Client: The target is primosomal replication protein N from Betaproteobacteria. The site is a stretch of its strands and neighbouring loops.

Target sequence: MNRVVLNAVLVERAALRTTPAGVAVLEMQLQHRSETVEAGVPRTLDFSVDAMAIGEAARTLAAESLGAALRVTGFLAPRSQRSKRVVVHITQVERVPGESASGIR

Starting 90-residue minibinder: MTLKELIDEFVEAFEQNEDYGVFFRPVIKTESGYIAELFFYDVDEEELREIADSVREYLADNNYRVLSAEIYQLGSRGLSVLTFKVEKVQ

Predicted complex (target, then binder):
């Protein structure tokens, strides 16, 4: 099982690209902030992560504004076999009300 | 064998000597034939051309002819796609 669910803000997005087969592709960065408890100790998490989407998820994310608050579902995969860097492959996205700092601007 | 099955077999045969991985490999039937694509991160253009030549040879041995093979750079982070236009022979 390799499944990620993450609430995040869309902070950076490349241009939507489409292959000759009609496959949409989008690369982006997400920013996550949360509070959690680990081994009884409260922690504040604040980090960015590389993400990408293919197909309909890419088209949906291309239509979102930068600063949009999102809940993304997907999986982790390395960039290449030798890389320790992982990318979130987003398969599903939905808007999360009330968390966008850009709601007015 | 279907084109998708042949592509899957090709990719599996490369697994032992590859450090880049094909992470997405769609096959789309078109009115005039097929489009098959292989998605990579961090594979340089010369290596992609060698892979494309290998795919062409493998498919030809299995009654599919590659009409064109193109390399597309799809982002600033090393994402590349090999796109094949393919027809079934016979």
């Amino acid at each position: 099982m390799n499944r990620v669910v993450l609430n995040a803000v869309l902070v950076e997005r490349a241009a939507l690209r489409t292959t000759p087969a009609g496959v949409a592709v989008l690369e982006m960065q997400l920013q996550h902030r949360s509070e959690t408890v680990e081994a009884g100790v409260p922690r504040t998490l604040d980090f960015s992560v590389d993400a990408m989407a293919i197909g309909e998820a890419a088209r949906t994310l291309a239509a979102e504004s930068l600063g949009a608050a999102l809940r993304v579902t997907g999986f982790l995969a390395p960039r290449s076999q030798r890389s320790k860097r992982v990318v979130v492959h987003i398969t599903q996205v939905e808007r999360v009300p009330g968390e966008s700092a850009s709601g007015i601007r | 064998m279907t084109l998708k099955e042949l592509i899957d077999e090709f990719v599996e045969a490369f697994e032992q000597n590859e450090d880049y991985g094909v992470f997405f490999r769609p096959v789309i039937k078109t009115e005039s034939g097929y489009i098959a694509e292989l998605f990579f991160y961090d594979v340089d253009e010369e290596e992609l051309r060698e892979i494309a030549d290998s795919v062409r040879e493998y498919l030809a041995d299995n009654n599919y002819r590659v009409l064109s093979a193109e390399i597309y750079q799809l982002g600033s982070r090393g994402l590349s796609v090999l796109t094949f236009k393919v027809e079934k022979v016979q």

Consultant: All the structures and outcomes here are computed predictions, not measurements. Swapped residues always belong to the binder, and the partners they touch belong to the target.

Client: The first trial is G21L, at a loop glycine that only grazes target Gln81. What is the predicted effect on complex formation?

Consultant: It is predicted to be favoured, and the swap is kept. Leu21 rests against target Pro78, Ser80 and Gln81, while binder Glu15, Glu18 and Tyr20 gain backbone hydrogen bonds with Gln81. Leucine probably fills a gap and steadies the two loops together.

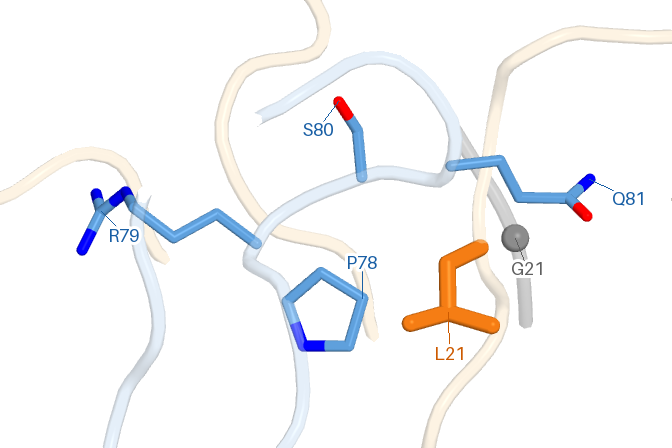
G21L beside target Pro78 to Gln81, with the old residue gray, the new one orange and the target blue. Here and below, any dashes link polar atoms that lie close in one sampled model; the discussion ignores those that don't recur across predictions.

Client: Strand residue Glu37 hydrogen-bonds to target Thr19 and the backbone of Ala21. Does binding get worse or better with E37I?

Consultant: Far worse than the best design so far, the prediction says, so Glu37 stays. No reliable bound arrangement emerges, plausibly because isoleucine's side chain can make neither hydrogen bond.

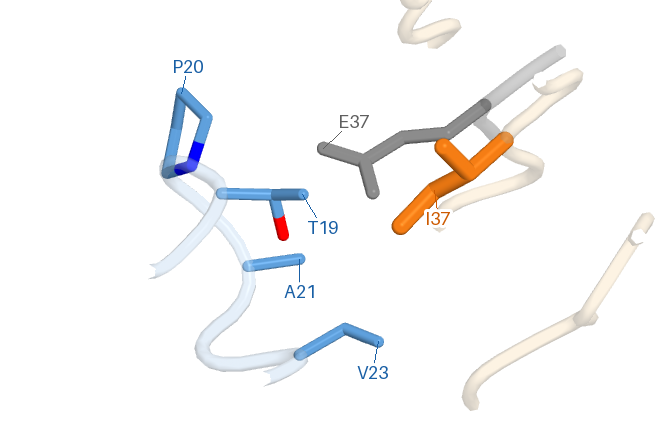
E37I with target Thr19, Pro20, Ala21 and Val23.

Client: In a binder loop, Phe23 touches target Met52, Ile54 and His89, and Phe24 touches Val23 and Ile54. Weaker or stronger with F23A and F24H?

Consultant: Much weaker, as modelled, and both are dropped. His24 keeps the same partners, but Ala23 has no lasting contact, and several backbone hydrogen bonds with target Gln81 disappear. Poorer cover of a hydrophobic patch is the likely cause, though this trial cannot divide the blame.

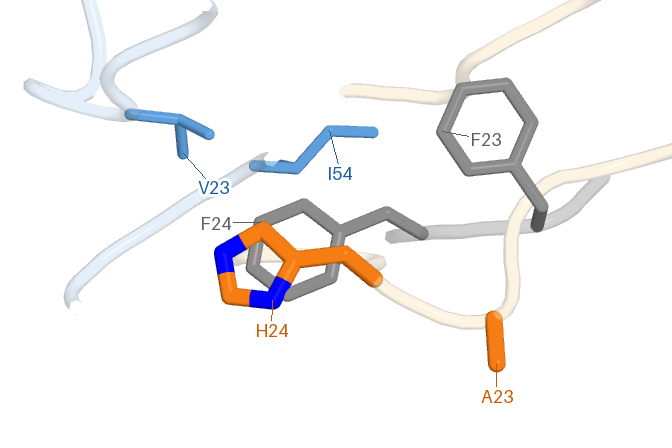
F23A and F24H near target Val23 and Ile54, with the old binder laid onto the new pose.

Client: Loop residue Asp19 has a salt bridge to target Arg82 and a backbone hydrogen bond with Gln81, while Glu37 holds Thr19 and Ala21. Is D19V with E37R harmful or helpful?

Consultant: Very harmful, by prediction, so neither is kept. The binder cannot be placed with confidence. Removing acidic anchors from two separate target loops may be responsible.

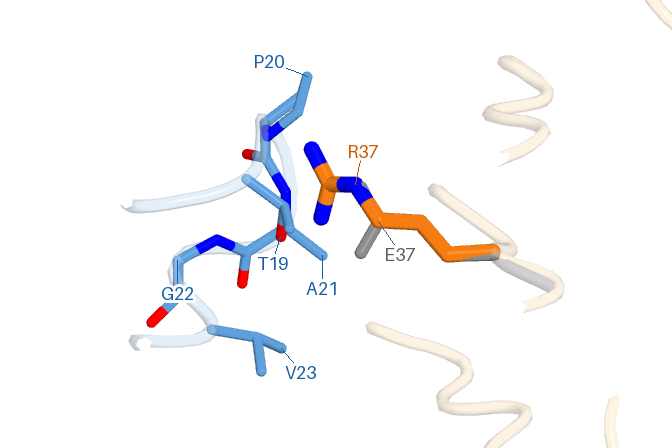
E37R near target Thr19 to Val23, with the variant laid onto the earlier design's pose.

Client: Helix residue Ala13 has no stable target contact, while strand residue Tyr41 hydrogen-bonds to target Glu27 and touches Arg79. How do A13L and Y41F affect complex formation?

Consultant: They are predicted to leave it about the same, and are not adopted. Leu13 also finds no partner, and Phe41 lies against target Arg79 and Val87. The tyrosine hydroxyl seems dispensable here while the ring remains.

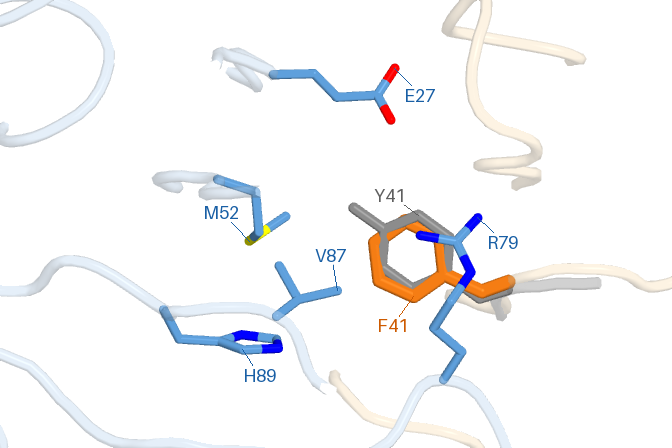
Y41F among target Glu27, Met52, Arg79, Val87 and His89.

Client: Ile35, on the same strand, touches target Ala21. Is binding worse or better with I35Y?

Consultant: Most likely neither, as computed, so Ile35 stays. Tyr35 reaches target Pro20 as well as Ala21, but binder Phe24 and Pro26 lose target Val23. Gains and losses may cancel.

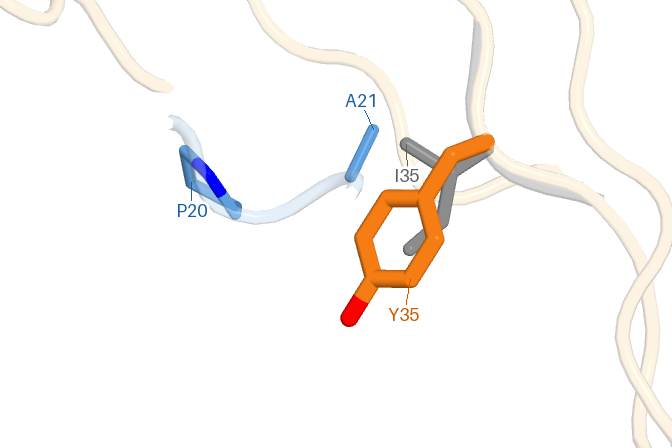
I35Y beside target Pro20 and Ala21.

Client: Phe24 sits against target Val23 and Ile54. Weaker or stronger with F24A alone?

Consultant: Far weaker is the prediction, and Phe24 stays. Ala24 makes no persistent contact, and binder Pro26 and Phe39 also come off target Val23. The large ring appears both to cover this hydrophobic patch and to seat its neighbours.

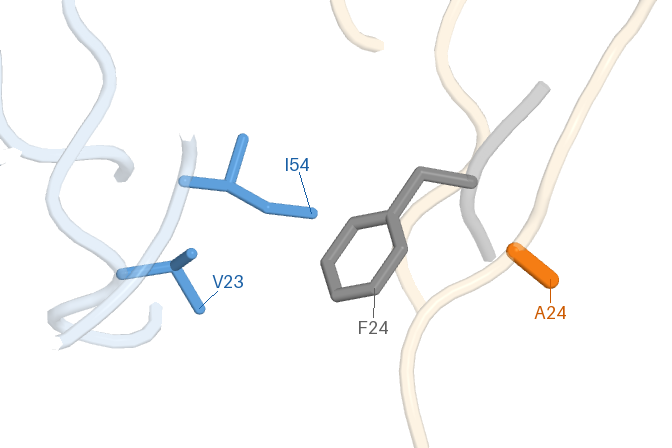
F24A with target Val23 and Ile54.

Client: Loop residue Tyr20 has a backbone hydrogen bond with target Gln81, and the binder's strand residue Leu79 touches target Glu27. Is Y20H with L79A harmful or helpful?

Consultant: Helpful, according to the prediction, and both join G21L in the best design so far. His20 and Ala79 keep those same contacts. Elsewhere, binder Gln73 gains a backbone hydrogen bond with target Arg17, and binder Glu15 and Tyr41 add packing. The swapped residues' own contacts do not explain the gain, and neither can be credited alone.

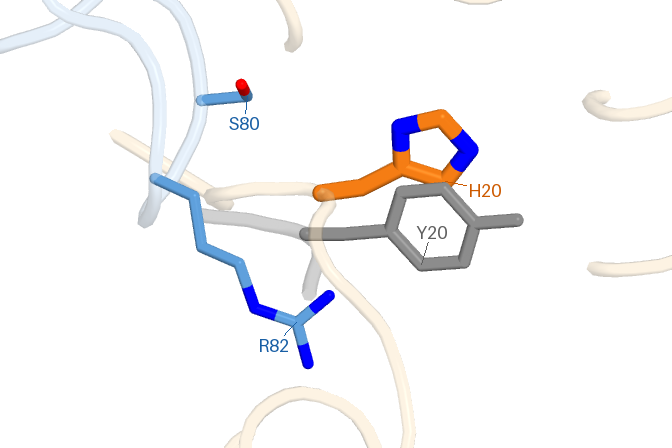
Y20H near target Ser80 and Arg82.

Client: In another binder loop, Leu74 touches target Val25, and Ser76 just brushes Glu27. What do L74M and S76F do to complex formation?

Consultant: It is predicted to be favoured, and both are carried forward. Met74 spans target Arg17 and Val25. Phe76 lies across Glu12, Arg13 and Ala14, and binder residues 75 to 77 gain backbone hydrogen bonds with target Glu27. Together the swaps probably bury more surface and settle the loop against the target strand.

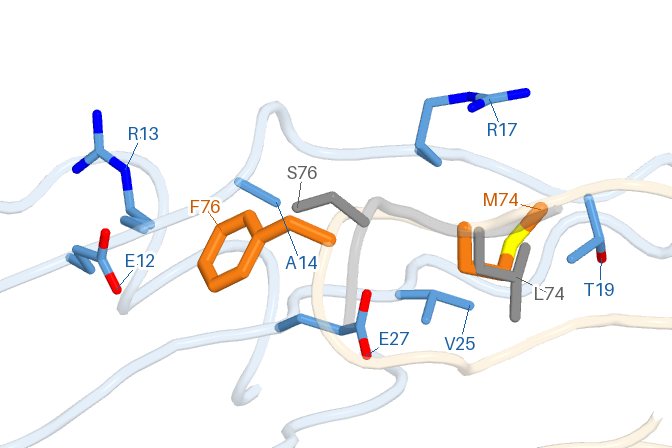
L74M and S76F with target Glu12, Arg13, Ala14, Arg17, Val25 and Glu27.

Client: Tyr41 now touches target Met52, Arg79 and Val87 and hydrogen-bonds to His89. Binder Ala79 touches target Glu27, with a backbone hydrogen bond too. Worse or better with Y41Q and A79M?

Consultant: Binding is expected to be much worse, so both are discarded. Gln41 hydrogen-bonds to Glu27 and keeps Arg79, but loses the other three partners. Met79 adds target Val25 and Met52. Losing the ring is a plausible cause, although crowding by methionine cannot be excluded.

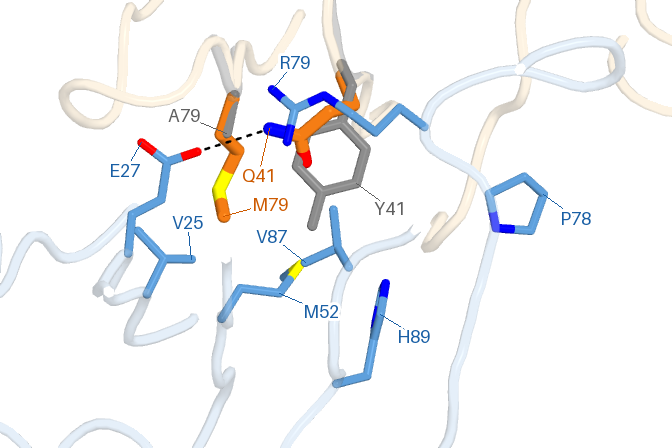
Y41Q and A79M among target Val25, Glu27, Met52, Arg79, Val87 and His89.

Client: Loop residue Arg77 forms salt bridges with target Glu12 and Asp50, a hydrogen bond with Gln29, and backbone hydrogen bonds with Glu27 and Arg79. Weaker or stronger with R77L?

Consultant: Stronger, as modelled, making this the best design so far. Leu77 gives up the salt bridges, keeps the backbone bonds and leans on Glu27 and Asp50. Binder Phe76 extends to target Glu27 and Met28. Surface salt bridges often barely repay the cost of shedding water, so snug packing may be worth more here.

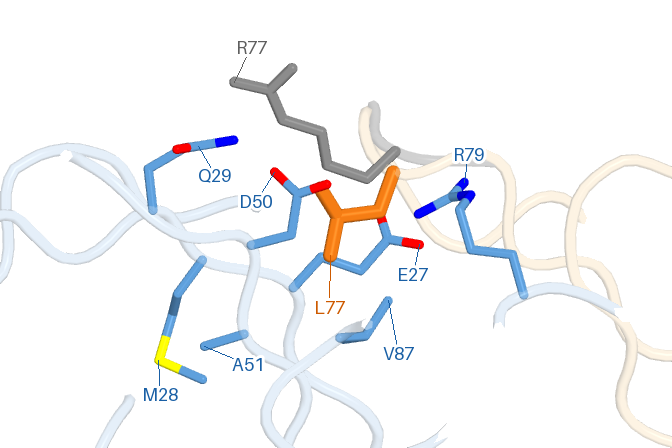
R77L with target Glu27, Met28, Gln29, Asp50 and Arg79.

Client: Loop residue Asp42 forms a salt bridge with target Arg79, and Phe76 covers target Glu12 to Ala14 and Glu27 to Gln29. Is D42R with F76L harmful or helpful?

Consultant: Harmful, the prediction suggests, and neither is kept. Arg42 puts a positive charge near target Arg79, and Leu76 loses Arg13 and Gln29. Repulsion, reduced coverage or both could account for it.

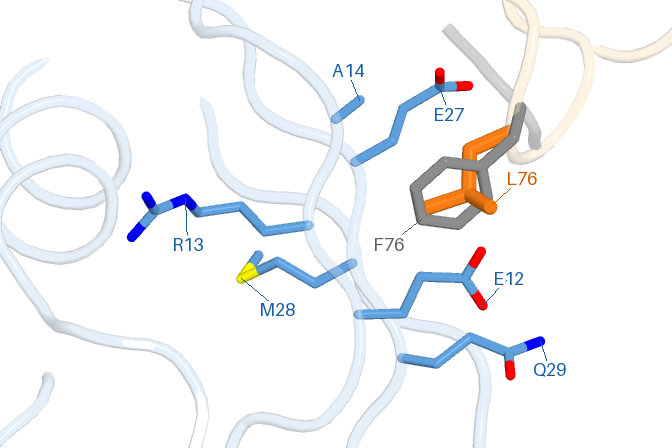
F76L beside target Glu12 to Ala14 and Glu27 to Gln29.

Client: Helix residue Glu15 touches target Gln81 and shares a backbone hydrogen bond with it, while Glu37 still bonds to Thr19 and Ala21. What happens to complex formation with E15I and E37L?

Consultant: It is predicted to be strongly disfavoured, so both glutamates stay. There is no trustworthy pose to read contacts from. The result resembles E37I, suggesting that losing Glu37's hydrogen bonds could suffice. The effect of E15I itself is unknown.

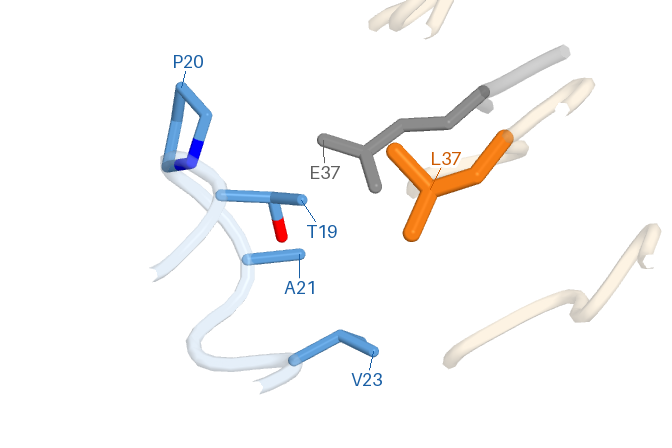
E37L with target Thr19, Pro20, Ala21 and Val23.

Client: Leu77 rests on target Glu27 and Asp50. Does binding get worse or better with L77H?

Consultant: Worse, by prediction, so leucine remains. His77 retains the backbone bonds but loses Asp50, and binder Tyr41 loses target His89. Leucine's shape perhaps fits this spot better than either histidine's flat ring or arginine's long chain.

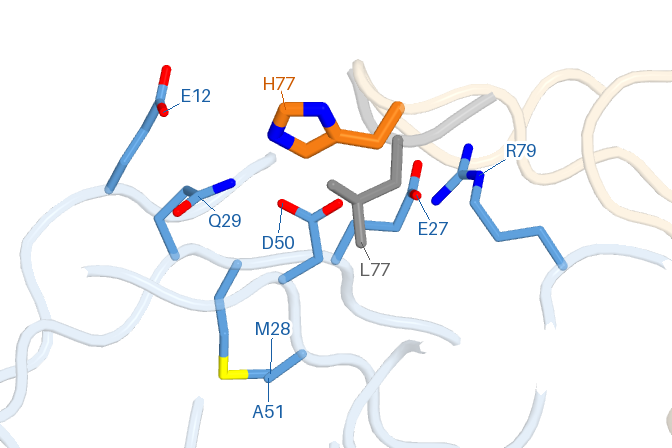
L77H among target Glu12, Glu27, Gln29, Asp50 and Arg79.

Client: Weaker or stronger with E37R alone, replacing the glutamate bonded to target Thr19 and Ala21?

Consultant: Far weaker, as computed, and it is not kept. Arg37 only skims Thr19, Pro20, Ala21 and Val23, and binder Pro26 and Phe39 lose target Val23. Polarity alone seems insufficient: this loop probably needs a hydrogen-bond acceptor, and arginine's side chain is a bulky donor.

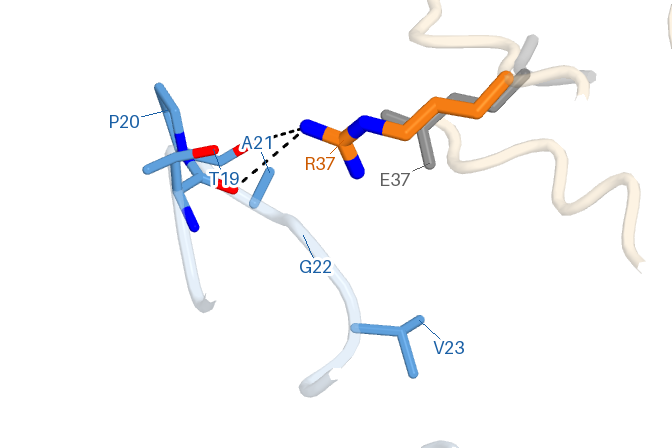
E37R beside target Thr19 to Val23.

Client: On the binder's strands, Phe39 contacts target Val23 and Val25, and Thr83 contacts Pro20. Is F39P with T83I harmful or helpful?

Consultant: Very harmful, in the prediction, so both are dropped. Ile83 still touches Pro20, but Pro39 has no stable partner. Proline removes the aromatic ring and tends to disrupt strands, making it the likelier culprit, though its effect is not isolated.

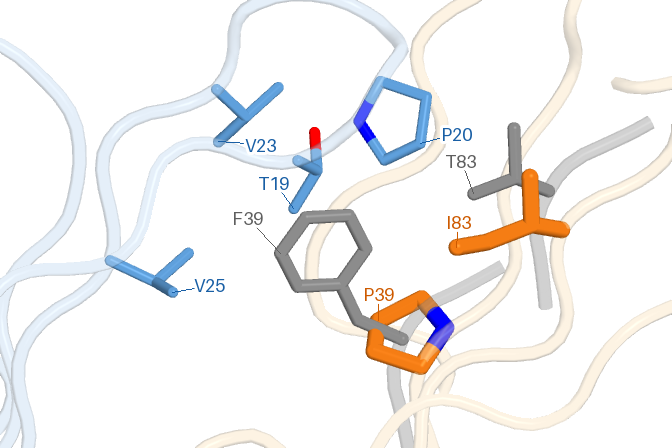
F39P and T83I with target Thr19, Pro20, Val23 and Val25.

Client: With Glu37 bonded to target Thr19 and Ala21, and Phe39 on Val23 and Val25, how do E37K and F39M affect complex formation?

Consultant: It is predicted to be heavily disfavoured, and neither is adopted. The binder's placement becomes uncertain. Lysine's side chain cannot accept hydrogen bonds, which fits the other results at position 37. Whether methionine could serve at 39 remains open.

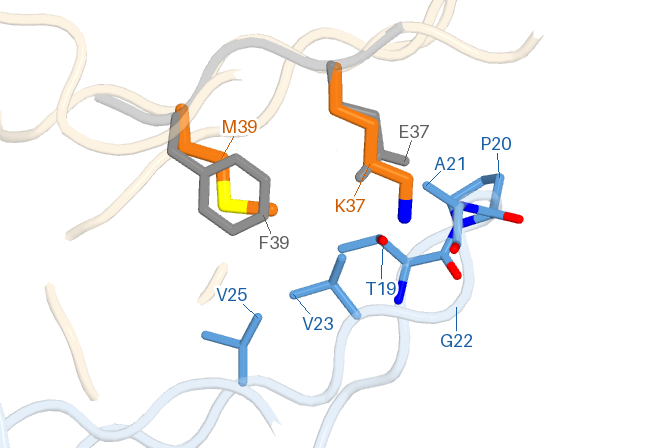
E37K and F39M near target Thr19 to Val23 and Val25, with the variant laid onto the earlier design's pose.

Client: Which design is best overall?

Consultant: The one carrying Y20H, G21L, L74M, S76F, R77L and L79A. It is predicted to bind far better than the start, with a confidently modelled interface.

Final sequence: MTLKELIDEFVEAFEQNEDHLVFFRPVIKTESGYIAELFFYDVDEEELREIADSVREYLADNNYRVLSAEIYQMGFLGASVLTFKVEKVQ

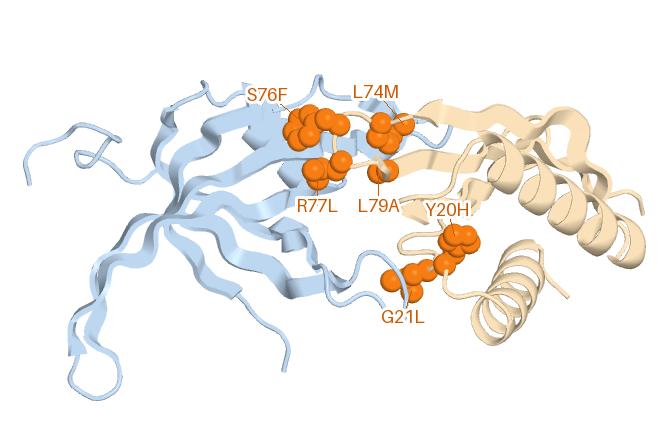
The whole final complex, with the target pale blue, the binder pale orange and the side chains that differ from the start as orange spheres.

Client: What does this target want from a binder?

Consultant: The predictions favour a polar anchor beside a broad hydrophobic face. The anchor is binder Glu37, hydrogen-bonded to target Thr19 and Ala21. The face uses binder Phe23, Phe24 and Phe39 to cover target Val23, Val25, Ile54 and His89, with an aromatic ring at binder position 41 against target Arg79 and Val87. Among these rings, only Phe24 has its importance shown by a single swap.

Around that core, they favour loops that combine nonpolar packing with backbone hydrogen bonds: binder Leu21 against target Pro78 to Gln81, and binder Leu77 beside target Glu27. Binder Met74 with Phe76, and His20 with Ala79, are supported only as pairs.

They argue against hydrophobic or positive side chains at binder position 37, stripping the aromatic face, and histidine or arginine at 77. With less certainty, because the swaps come paired, they also disfavour proline at 39 and replacing binder Asp19 or Asp42, which face target Arg82 and Arg79.